# Tuning an antibody against a BrnT family toxin

The surface this antibody covers runs along the N-terminal tail and first strand of its target, a bacterial BrnT family toxin, and onto a neighboring helix. The tail and strand offer hydrophobic side chains and exposed backbone, while the helix offers acidic groups.

Target sequence: MPLYFFHWTEDIIEHLTLNGVSPDDFETVVMDEASEVTTSRSTGRPVRIGFTDDGRLLLCVFDWIDDQETEIEPRTAYEIHA

Starting antibody Fv: VH: QVQLQQSGPRLVRPSQTLSLTCAISGDSISNGKYFWSWIRQSPSRGLEWLGRTYYYGSWSNEYAVSVKSRITVNPDTSRNQFTLQLNSVTPEDTALYYCARSSVKNSPGRFEYWGQGTLVTVSS VL: QSALTQPASVSGSPGQSITISCTGTSSDIGRYNYVTWYQQHPDKAPKVLLYYVSLRHSGVSSRFSGSKSGNTASLTISGLQAEDQADYHCSSPASPTQLVFGGGTKLTVL

The two are predicted to dock like this:
């Protein structure tokens, strides 16, 4: 599994918390090799789609902040319903 | 419940190797979910992270720059434990030594489980 | 020398608010939002208070809050109580593979 550093901002933590998404949820999905790898059609940002430990399906959007793709700035996340 | 139980000698002479063991119960050292760290505490330096071992496709180690020439942290999966070896000790290595666990995914610096601590004195 | 600078001691009276600073560099606190604060009572291991700069660990009172500006993180304790008398430590990554702590702050409640 990839090990990343996540650069959380207070504003992003608060926003995601209101959506019911914790930093731990986000990191779980992004670090899971089973998660779908794609990009946002509107922004071109990297996207990961996968399950939290409690079984919720999340869409997670972030930016790479380094050329080696080891450091991430989270942007948004929300639950996807079937 | 996860518990970390430390063992090892409390008196070490200068130039010798300090060796400590952290035994894990209630979880497996090899499940790949956790960093297994050694941290020490002294009045002059406060808390110092020394290094860690973890399983990610294979076993890996990371060591604090200040000690990386002298330190080894080894997992022992058959005994469900990990060890600290610190070579060539001096009195400046006198400290209260802790082992600790943190999650790889809520990463670094959130040590939620600690051993009981072992006060090691380095003295002639 | 600890990599992060904390005041050696801070004091306050019951009911007051106090703030403990933790100053690093642009390579640690200034770069990463992984500041963790610990409370440590005598003869006990540290316990997590805050993580991700400002998130409270489960069971931690809302009297504890955290923030960061530039290279300095702050722990604020409002409504001081006698049981808050303890040592307080901060930590941050200094790189993807390095963790550093502050030197610790002794809080005395007068």

Numbering runs sequentially along each chain. At the start, the heavy chain surrounds target L3 and forms salt bridges with target D24 and D53, while the light chain covers target F5 through W8 and reaches target E27.

Every structure and change in binding here is a computed prediction, not a measurement. A script picks the mutations, and each variant is built on and compared with the baseline, the best design so far.

## 1. Heavy 56 and light 31

With Y to F at heavy position 56 and R to L at light position 31, the antibody is predicted to associate about as readily as the baseline, which stays.

Heavy F56 loses the hydrogen bond to the backbone of target M1 and shifts its packing from target M1 and P2 to M1 and L3. Light L31 gives up a salt bridge with target E71, but keeps its backbone hydrogen bond to target H7 and now rests against that residue. The lost bonds may be minor, or offset by the new packing.

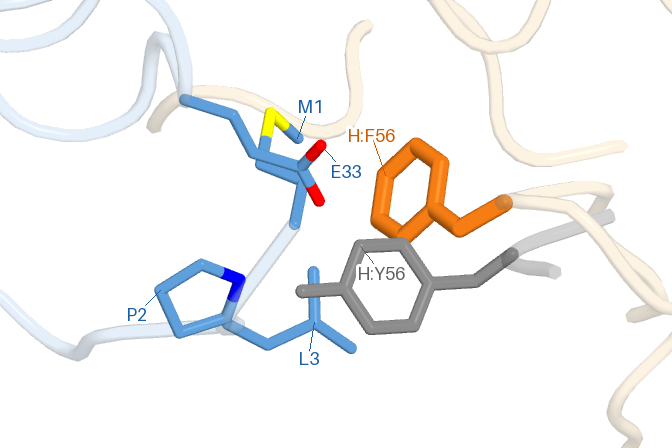
Y to F at heavy position 56, with the old side chain gray, the new one orange, and target M1, P2, L3 and E33 blue. These views use one predicted model apiece and draw its polar contacts as dashes; the discussion ignores those that don't recur across predictions.

## 2. Light 54

In the presence of S to N at light position 54, predicted binding appears unaffected. Serine only grazes target E10, and asparagine finds no lasting contact. Heavy K105 gains a hydrogen bond to target T28 without evident benefit, and the baseline stands.

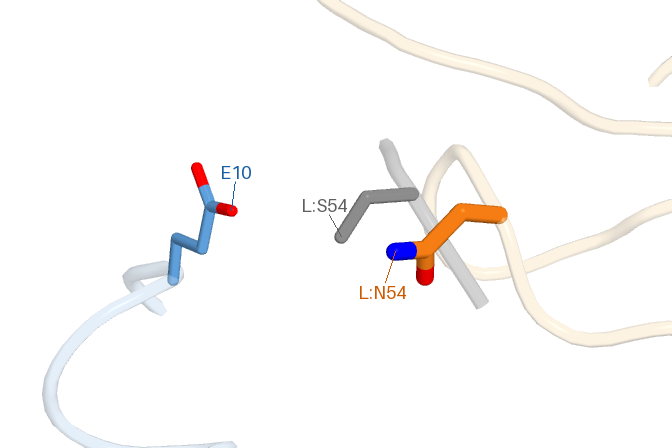
S to N at light position 54, beside target E10.

## 3. Heavy 31 and 55

N to S at heavy position 31, together with Y to L at heavy position 55, seems inconsequential for modelled binding. Both lie in binding loops, but neither holds a target contact before or after, which probably explains the tolerance. Neither is kept.

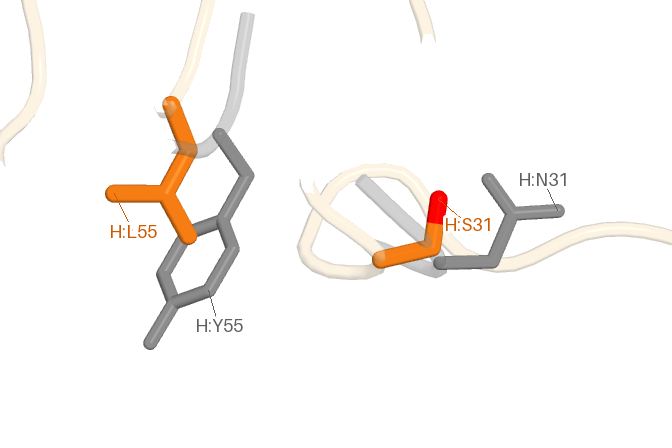
N to S at heavy position 31 and Y to L at heavy position 55, with no target residue near enough to draw.

## 4. Heavy 54 and 107

Computationally, the variant carrying Y to K at heavy position 54 and S to D at heavy position 107 binds less favorably than the baseline and is dropped.

Heavy Y54 normally lies against target L3, and heavy S107 brushes target E27. The variant cannot be placed reliably, so its contacts are unknown. Lysine may be a poor partner for leucine, and aspartate may be repelled by the acidic helix, but the effects cannot be separated.

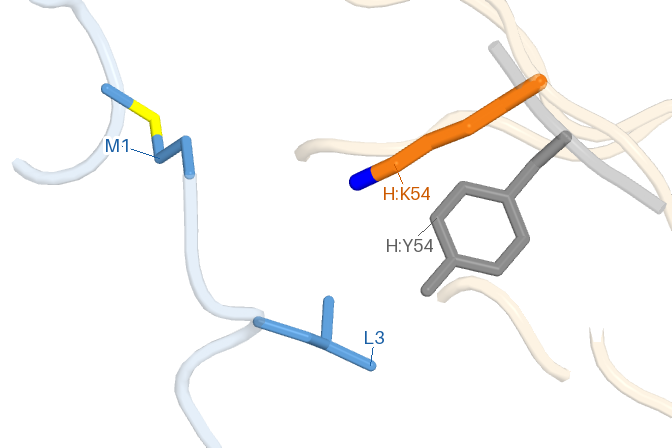
Y to K at heavy position 54, with target M1 and L3.

## 5. Heavy 54 and light 93

With Y to F at heavy position 54 and P to E at light position 93 in place, the target is predicted to be engaged worse than by the baseline, so both are discarded.

The original residues meet target L3 and F5 respectively, and the new binding geometry is uncertain. A charge beside target F5 looks chemically harsher than losing a hydroxyl, though either mutation could be responsible.

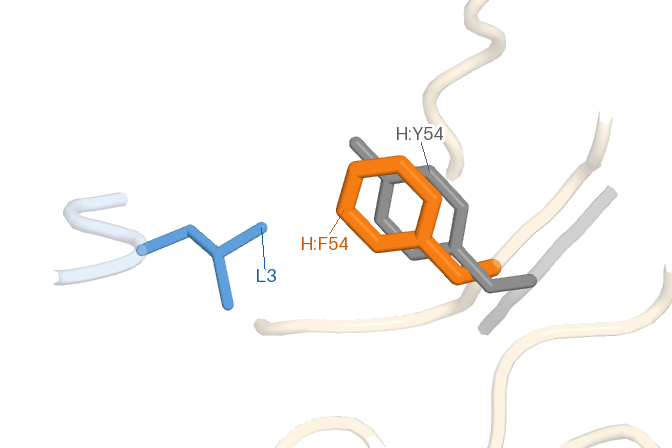
Y to F at heavy position 54, with target L3.

## 6. Heavy 56

After Y to H at heavy position 56, modelled engagement likely remains steady. Tyrosine contacts target M1 and P2 and hydrogen-bonds to the M1 backbone, whereas histidine only skims M1. As in variant 1, gripping the tip of the tail seems to matter little. The baseline is unchanged.

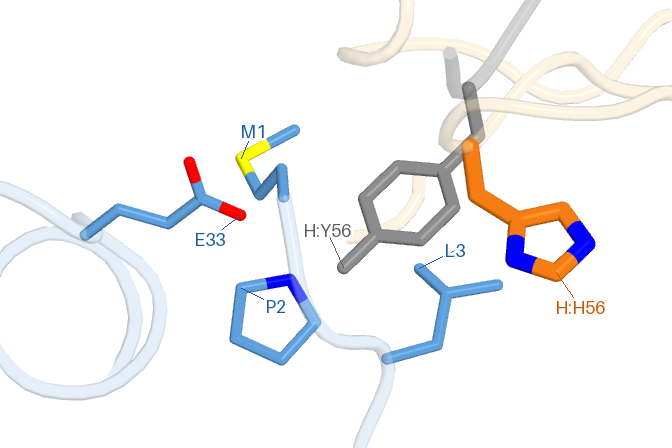
Y to H at heavy position 56, with target M1, P2, L3 and E33.

## 7. Heavy 105 and light 52

The variant with K to H at heavy position 105 and Y to D at light position 52 is predicted to associate less readily than the baseline and is set aside.

Heavy K105 leans on target T28 and pairs with target D53. Light Y52 nestles against target W8 and P23 and hydrogen-bonds to target E27. No trustworthy structure emerges for their replacements, but removing a positive charge and adding a negative one plausibly suits this acidic surface poorly.

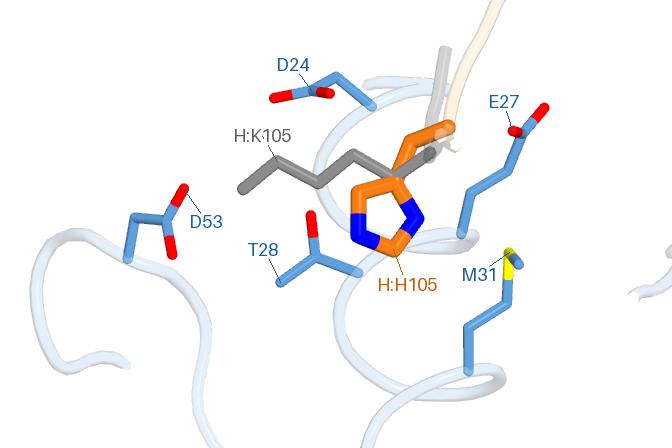
K to H at heavy position 105, with target D24, E27, T28, M31 and D53.

## 8. Light 95

With S to A at light position 95, computed binding appears unaffected. A faint contact with target F5 disappears, and heavy K105 again gains a hydrogen bond to target T28. The serine looks peripheral, and the baseline stays.

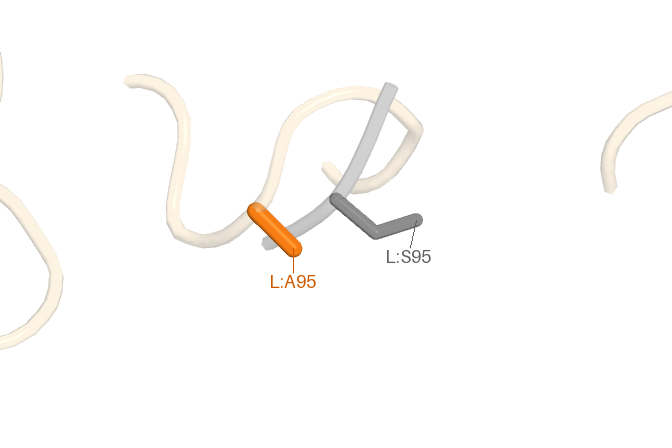
S to A at light position 95, with no target residue close enough to show.

## 9. Heavy 106

Placed in the baseline, N to G at heavy position 106 seems favorable to predicted binding and is carried forward.

Asparagine in this CDR-H3 position rests against target D24. Glycine instead hydrogen-bonds to target E27 through its backbone, perhaps because its flexibility lets the loop settle against the helix. The bond from heavy K105 to target T28 also appears, but it brings no gain in variants 2 and 8, making the backbone contact the likelier explanation.

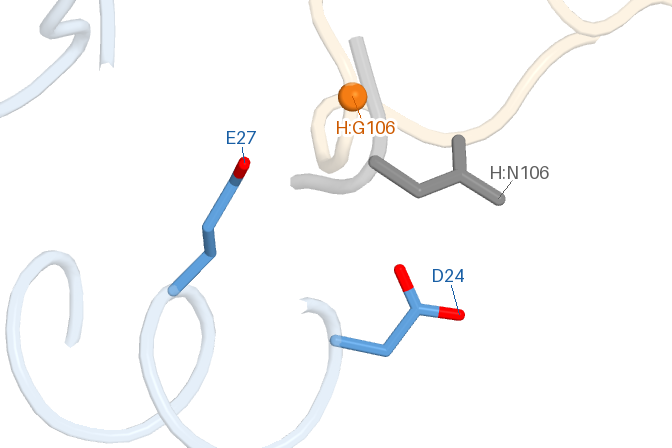
N to G at heavy position 106, with target D24 and E27.

## 10. Light 93

Computationally, the antibody carrying P to M at light position 93 binds less favorably than the baseline, so proline stays.

Both residues touch target F5. Elsewhere, hydrogen bonds from light Y34 to target E27 and from light Y52 to target D24 are lost, while heavy Y56 gains one to target E33. The longer side chain may nudge the light chain out of position.

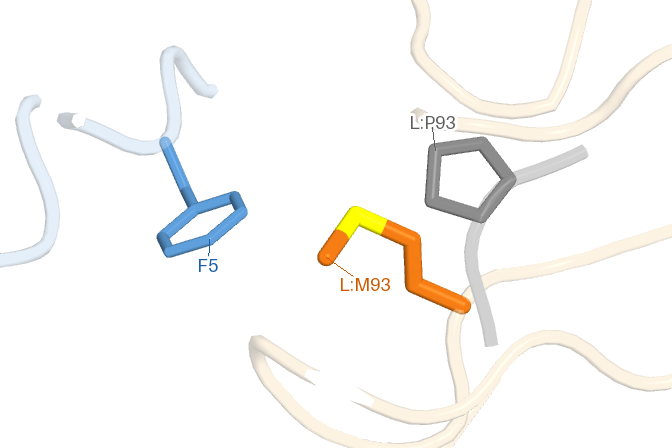
P to M at light position 93, with target F5.

## 11. Heavy 107

With S to L at heavy position 107, the target is expected to be engaged about as well as by the baseline. Serine only brushes target F5 and E27, while leucine sits firmly against F5. That extra hydrophobic contact apparently adds little, and the mutation is not kept.

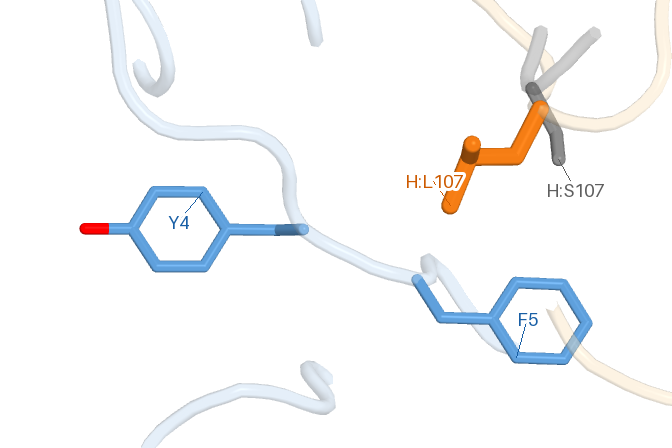
S to L at heavy position 107, with target Y4 and F5.

## 12. Heavy 34 and 107

With Y to L at heavy position 34 and S to R at heavy position 107, modelled engagement likely intensifies, and both join the baseline.

Heavy position 34 has no lasting target contact with either residue. Arginine replaces serine's glancing contacts by lying along target L3 and hydrogen-bonding to its backbone, a natural use of a long chain tipped with donors. This variant alone cannot divide the credit.

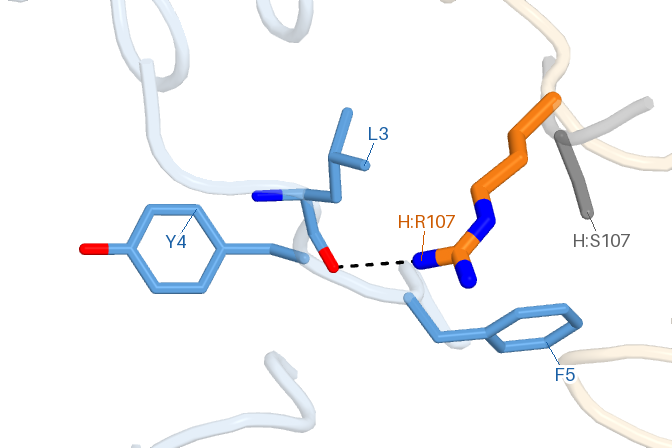
S to R at heavy position 107, with target L3, Y4 and F5.

## 13. Heavy 110 and light 52

The variant combining R to N at heavy position 110 with Y to R at light position 52 is predicted to associate far less readily than the baseline and is rejected.

Heavy R110 forms a salt bridge with target D24. Light Y52 fits against target W8 and P23 while hydrogen-bonding to target D24 and E27. The variant's arrangement is unresolved, but asparagine cannot form that salt bridge, and arginine probably cannot reproduce the ring's fit. Either loss could matter.

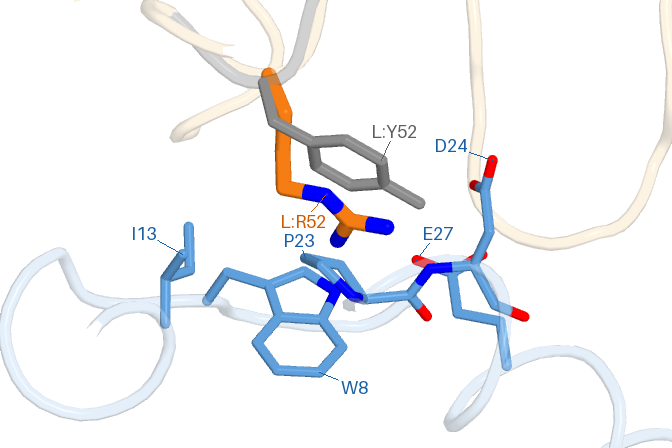
Y to R at light position 52, laid onto the earlier design's pose, with target W8, I13, P23, D24 and E27.

## 14. Heavy 107

In the presence of R to V at heavy position 107, predicted binding appears diminished, so arginine stays.

Valine touches target F5 but loses the packing and backbone hydrogen bond at target L3. A new salt bridge between heavy K33 and target D53 does not make up the difference. Because heavy L34 is still present, this shows that the arginine itself contributes in the model.

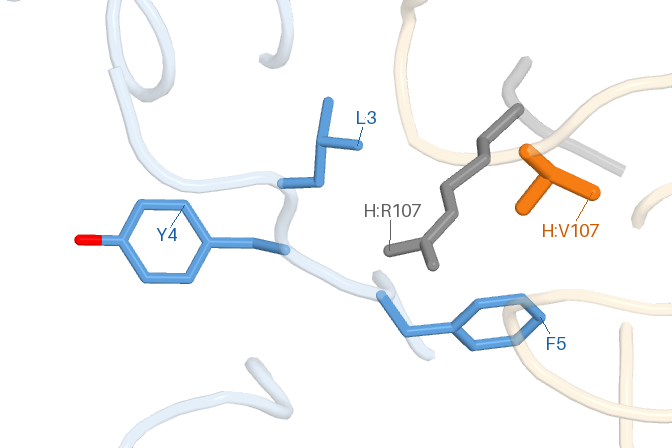
R to V at heavy position 107, with target L3, Y4 and F5.

## 15. Light 93

P to A at light position 93 seems favorable to computed binding and enters the baseline.

Alanine gives up proline's contact with target F5. Light Y32 and N33 also lose their packing against target H7 and W8 respectively, while light L55 reaches target I13. These contacts do not readily explain the gain. Given the results with methionine and, less cleanly, glutamate, a small residue may let the light chain seat better.

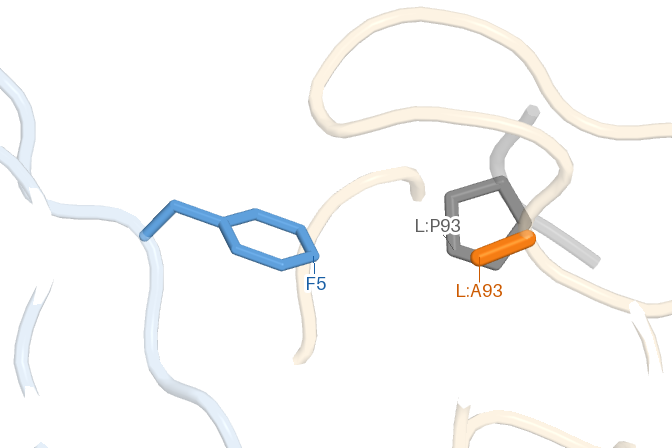
P to A at light position 93, with target F5.

## 16. Heavy 104

Computationally, the variant carrying V to F at heavy position 104 binds comparably to the baseline and is not adopted. Phenylalanine keeps valine's contact with target L3. Heavy Y56 picks up target M1 while heavy K105 lets go of target T28, so the larger ring seems to fit with little net effect.

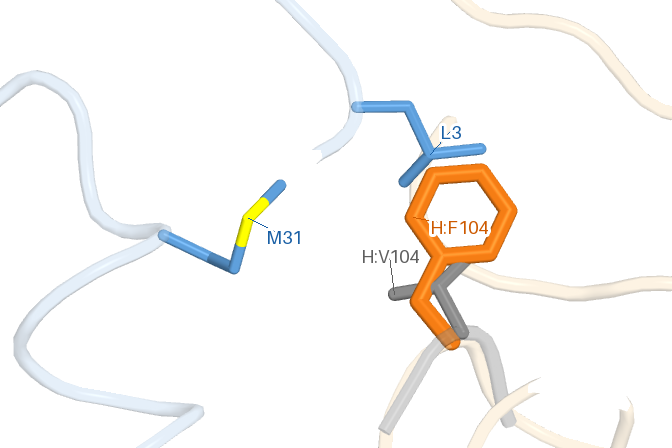
V to F at heavy position 104, with target L3 and M31.

## 17. Heavy 107

With R to L at heavy position 107 in place, the target is predicted to be engaged far worse than by the baseline, which keeps its arginine.

Leucine preserves the contact with target F5 but abandons target L3, and its side chain cannot donate a hydrogen bond. Heavy K33, Y56 and V104 gather against target M1 without compensating. As with valine, the hold on target L3 seems to be what is missing.

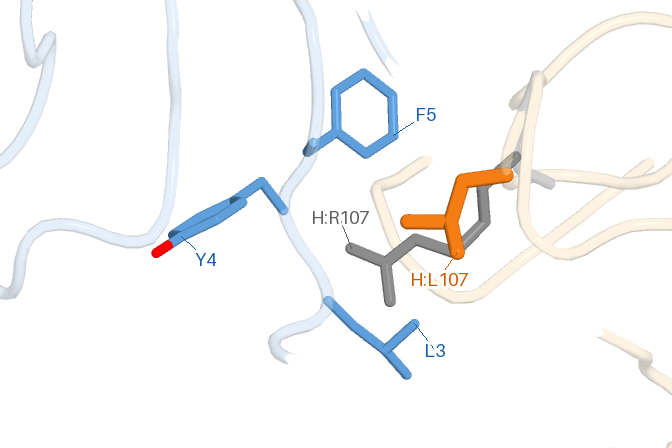
R to L at heavy position 107, with target L3, Y4 and F5.

## 18. Heavy 104

After V to L at heavy position 104, modelled engagement likely remains steady, and the baseline stands.

The side chain moves from target L3 to target M31, which heavy Y56 now also touches. Heavy R107 gains a hydrogen bond to the backbone of target Y4 but leaves target F5, and heavy K105 releases target T28. The gains and losses may simply cancel.

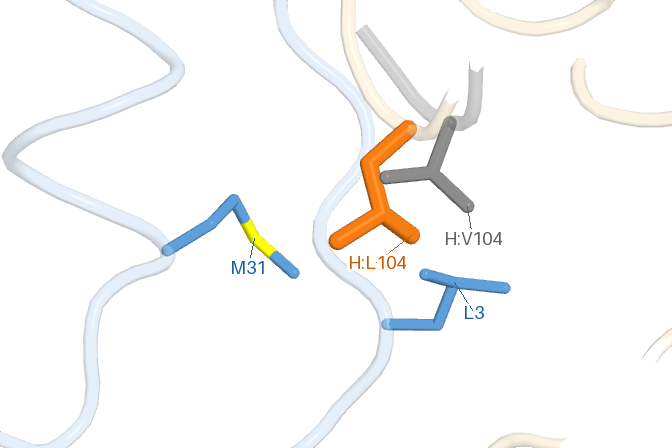
V to L at heavy position 104, with target L3 and M31.

## What this target wants

The best design carries Y to L at heavy position 34, N to G at heavy position 106, S to R at heavy position 107 and P to A at light position 93. It is predicted to bind far better than the start, with a confidently modelled interface.

Final sequence: VH: QVQLQQSGPRLVRPSQTLSLTCAISGDSISNGKLFWSWIRQSPSRGLEWLGRTYYYGSWSNEYAVSVKSRITVNPDTSRNQFTLQLNSVTPEDTALYYCARSSVKGRPGRFEYWGQGTLVTVSS VL: QSALTQPASVSGSPGQSITISCTGTSSDIGRYNYVTWYQQHPDKAPKVLLYYVSLRHSGVSSRFSGSKSGNTASLTISGLQAEDQADYHCSSAASPTQLVFGGGTKLTVL

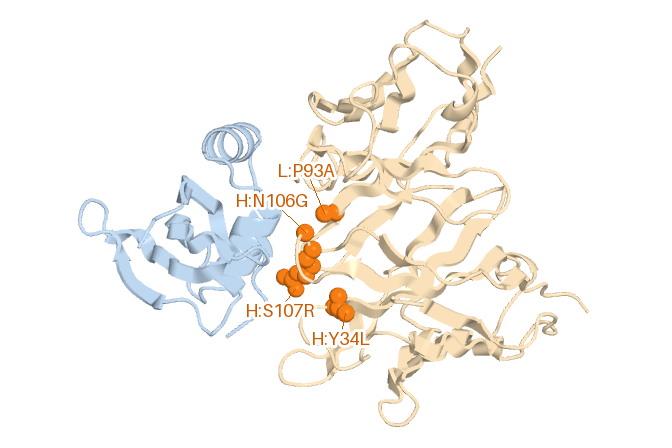
The final complex, with the target pale blue, the antibody pale orange and side chains that differ from the start as orange spheres.

Along the tail and strand, the predictions favor hydrophobic cover combined with hydrogen bonds to the target backbone. Heavy F35, Y54 and V104 surround target L3, light Y32, Y34 and P96 cover target F5, and light Y34 and N33 bond to the backbone of target F6 and W8. At heavy position 107 they favor arginine, which reaches the backbone of target L3, over valine or leucine.

At the acidic patch, they favor glycine at heavy position 106, whose backbone meets target E27. They also support keeping positive heavy K105 and R110 opposite target D53 and D24, and tyrosine at light position 52, though these are changed only in paired mutations, as is heavy Y54.

Light position 93 does best small, while heavy position 56 tolerates other rings and heavy position 104 accepts larger hydrophobic residues. The predictions argue against bulk at light position 93, against trading away the arginine's backbone bond for packing alone and, more tentatively, against new acidic residues at this interface.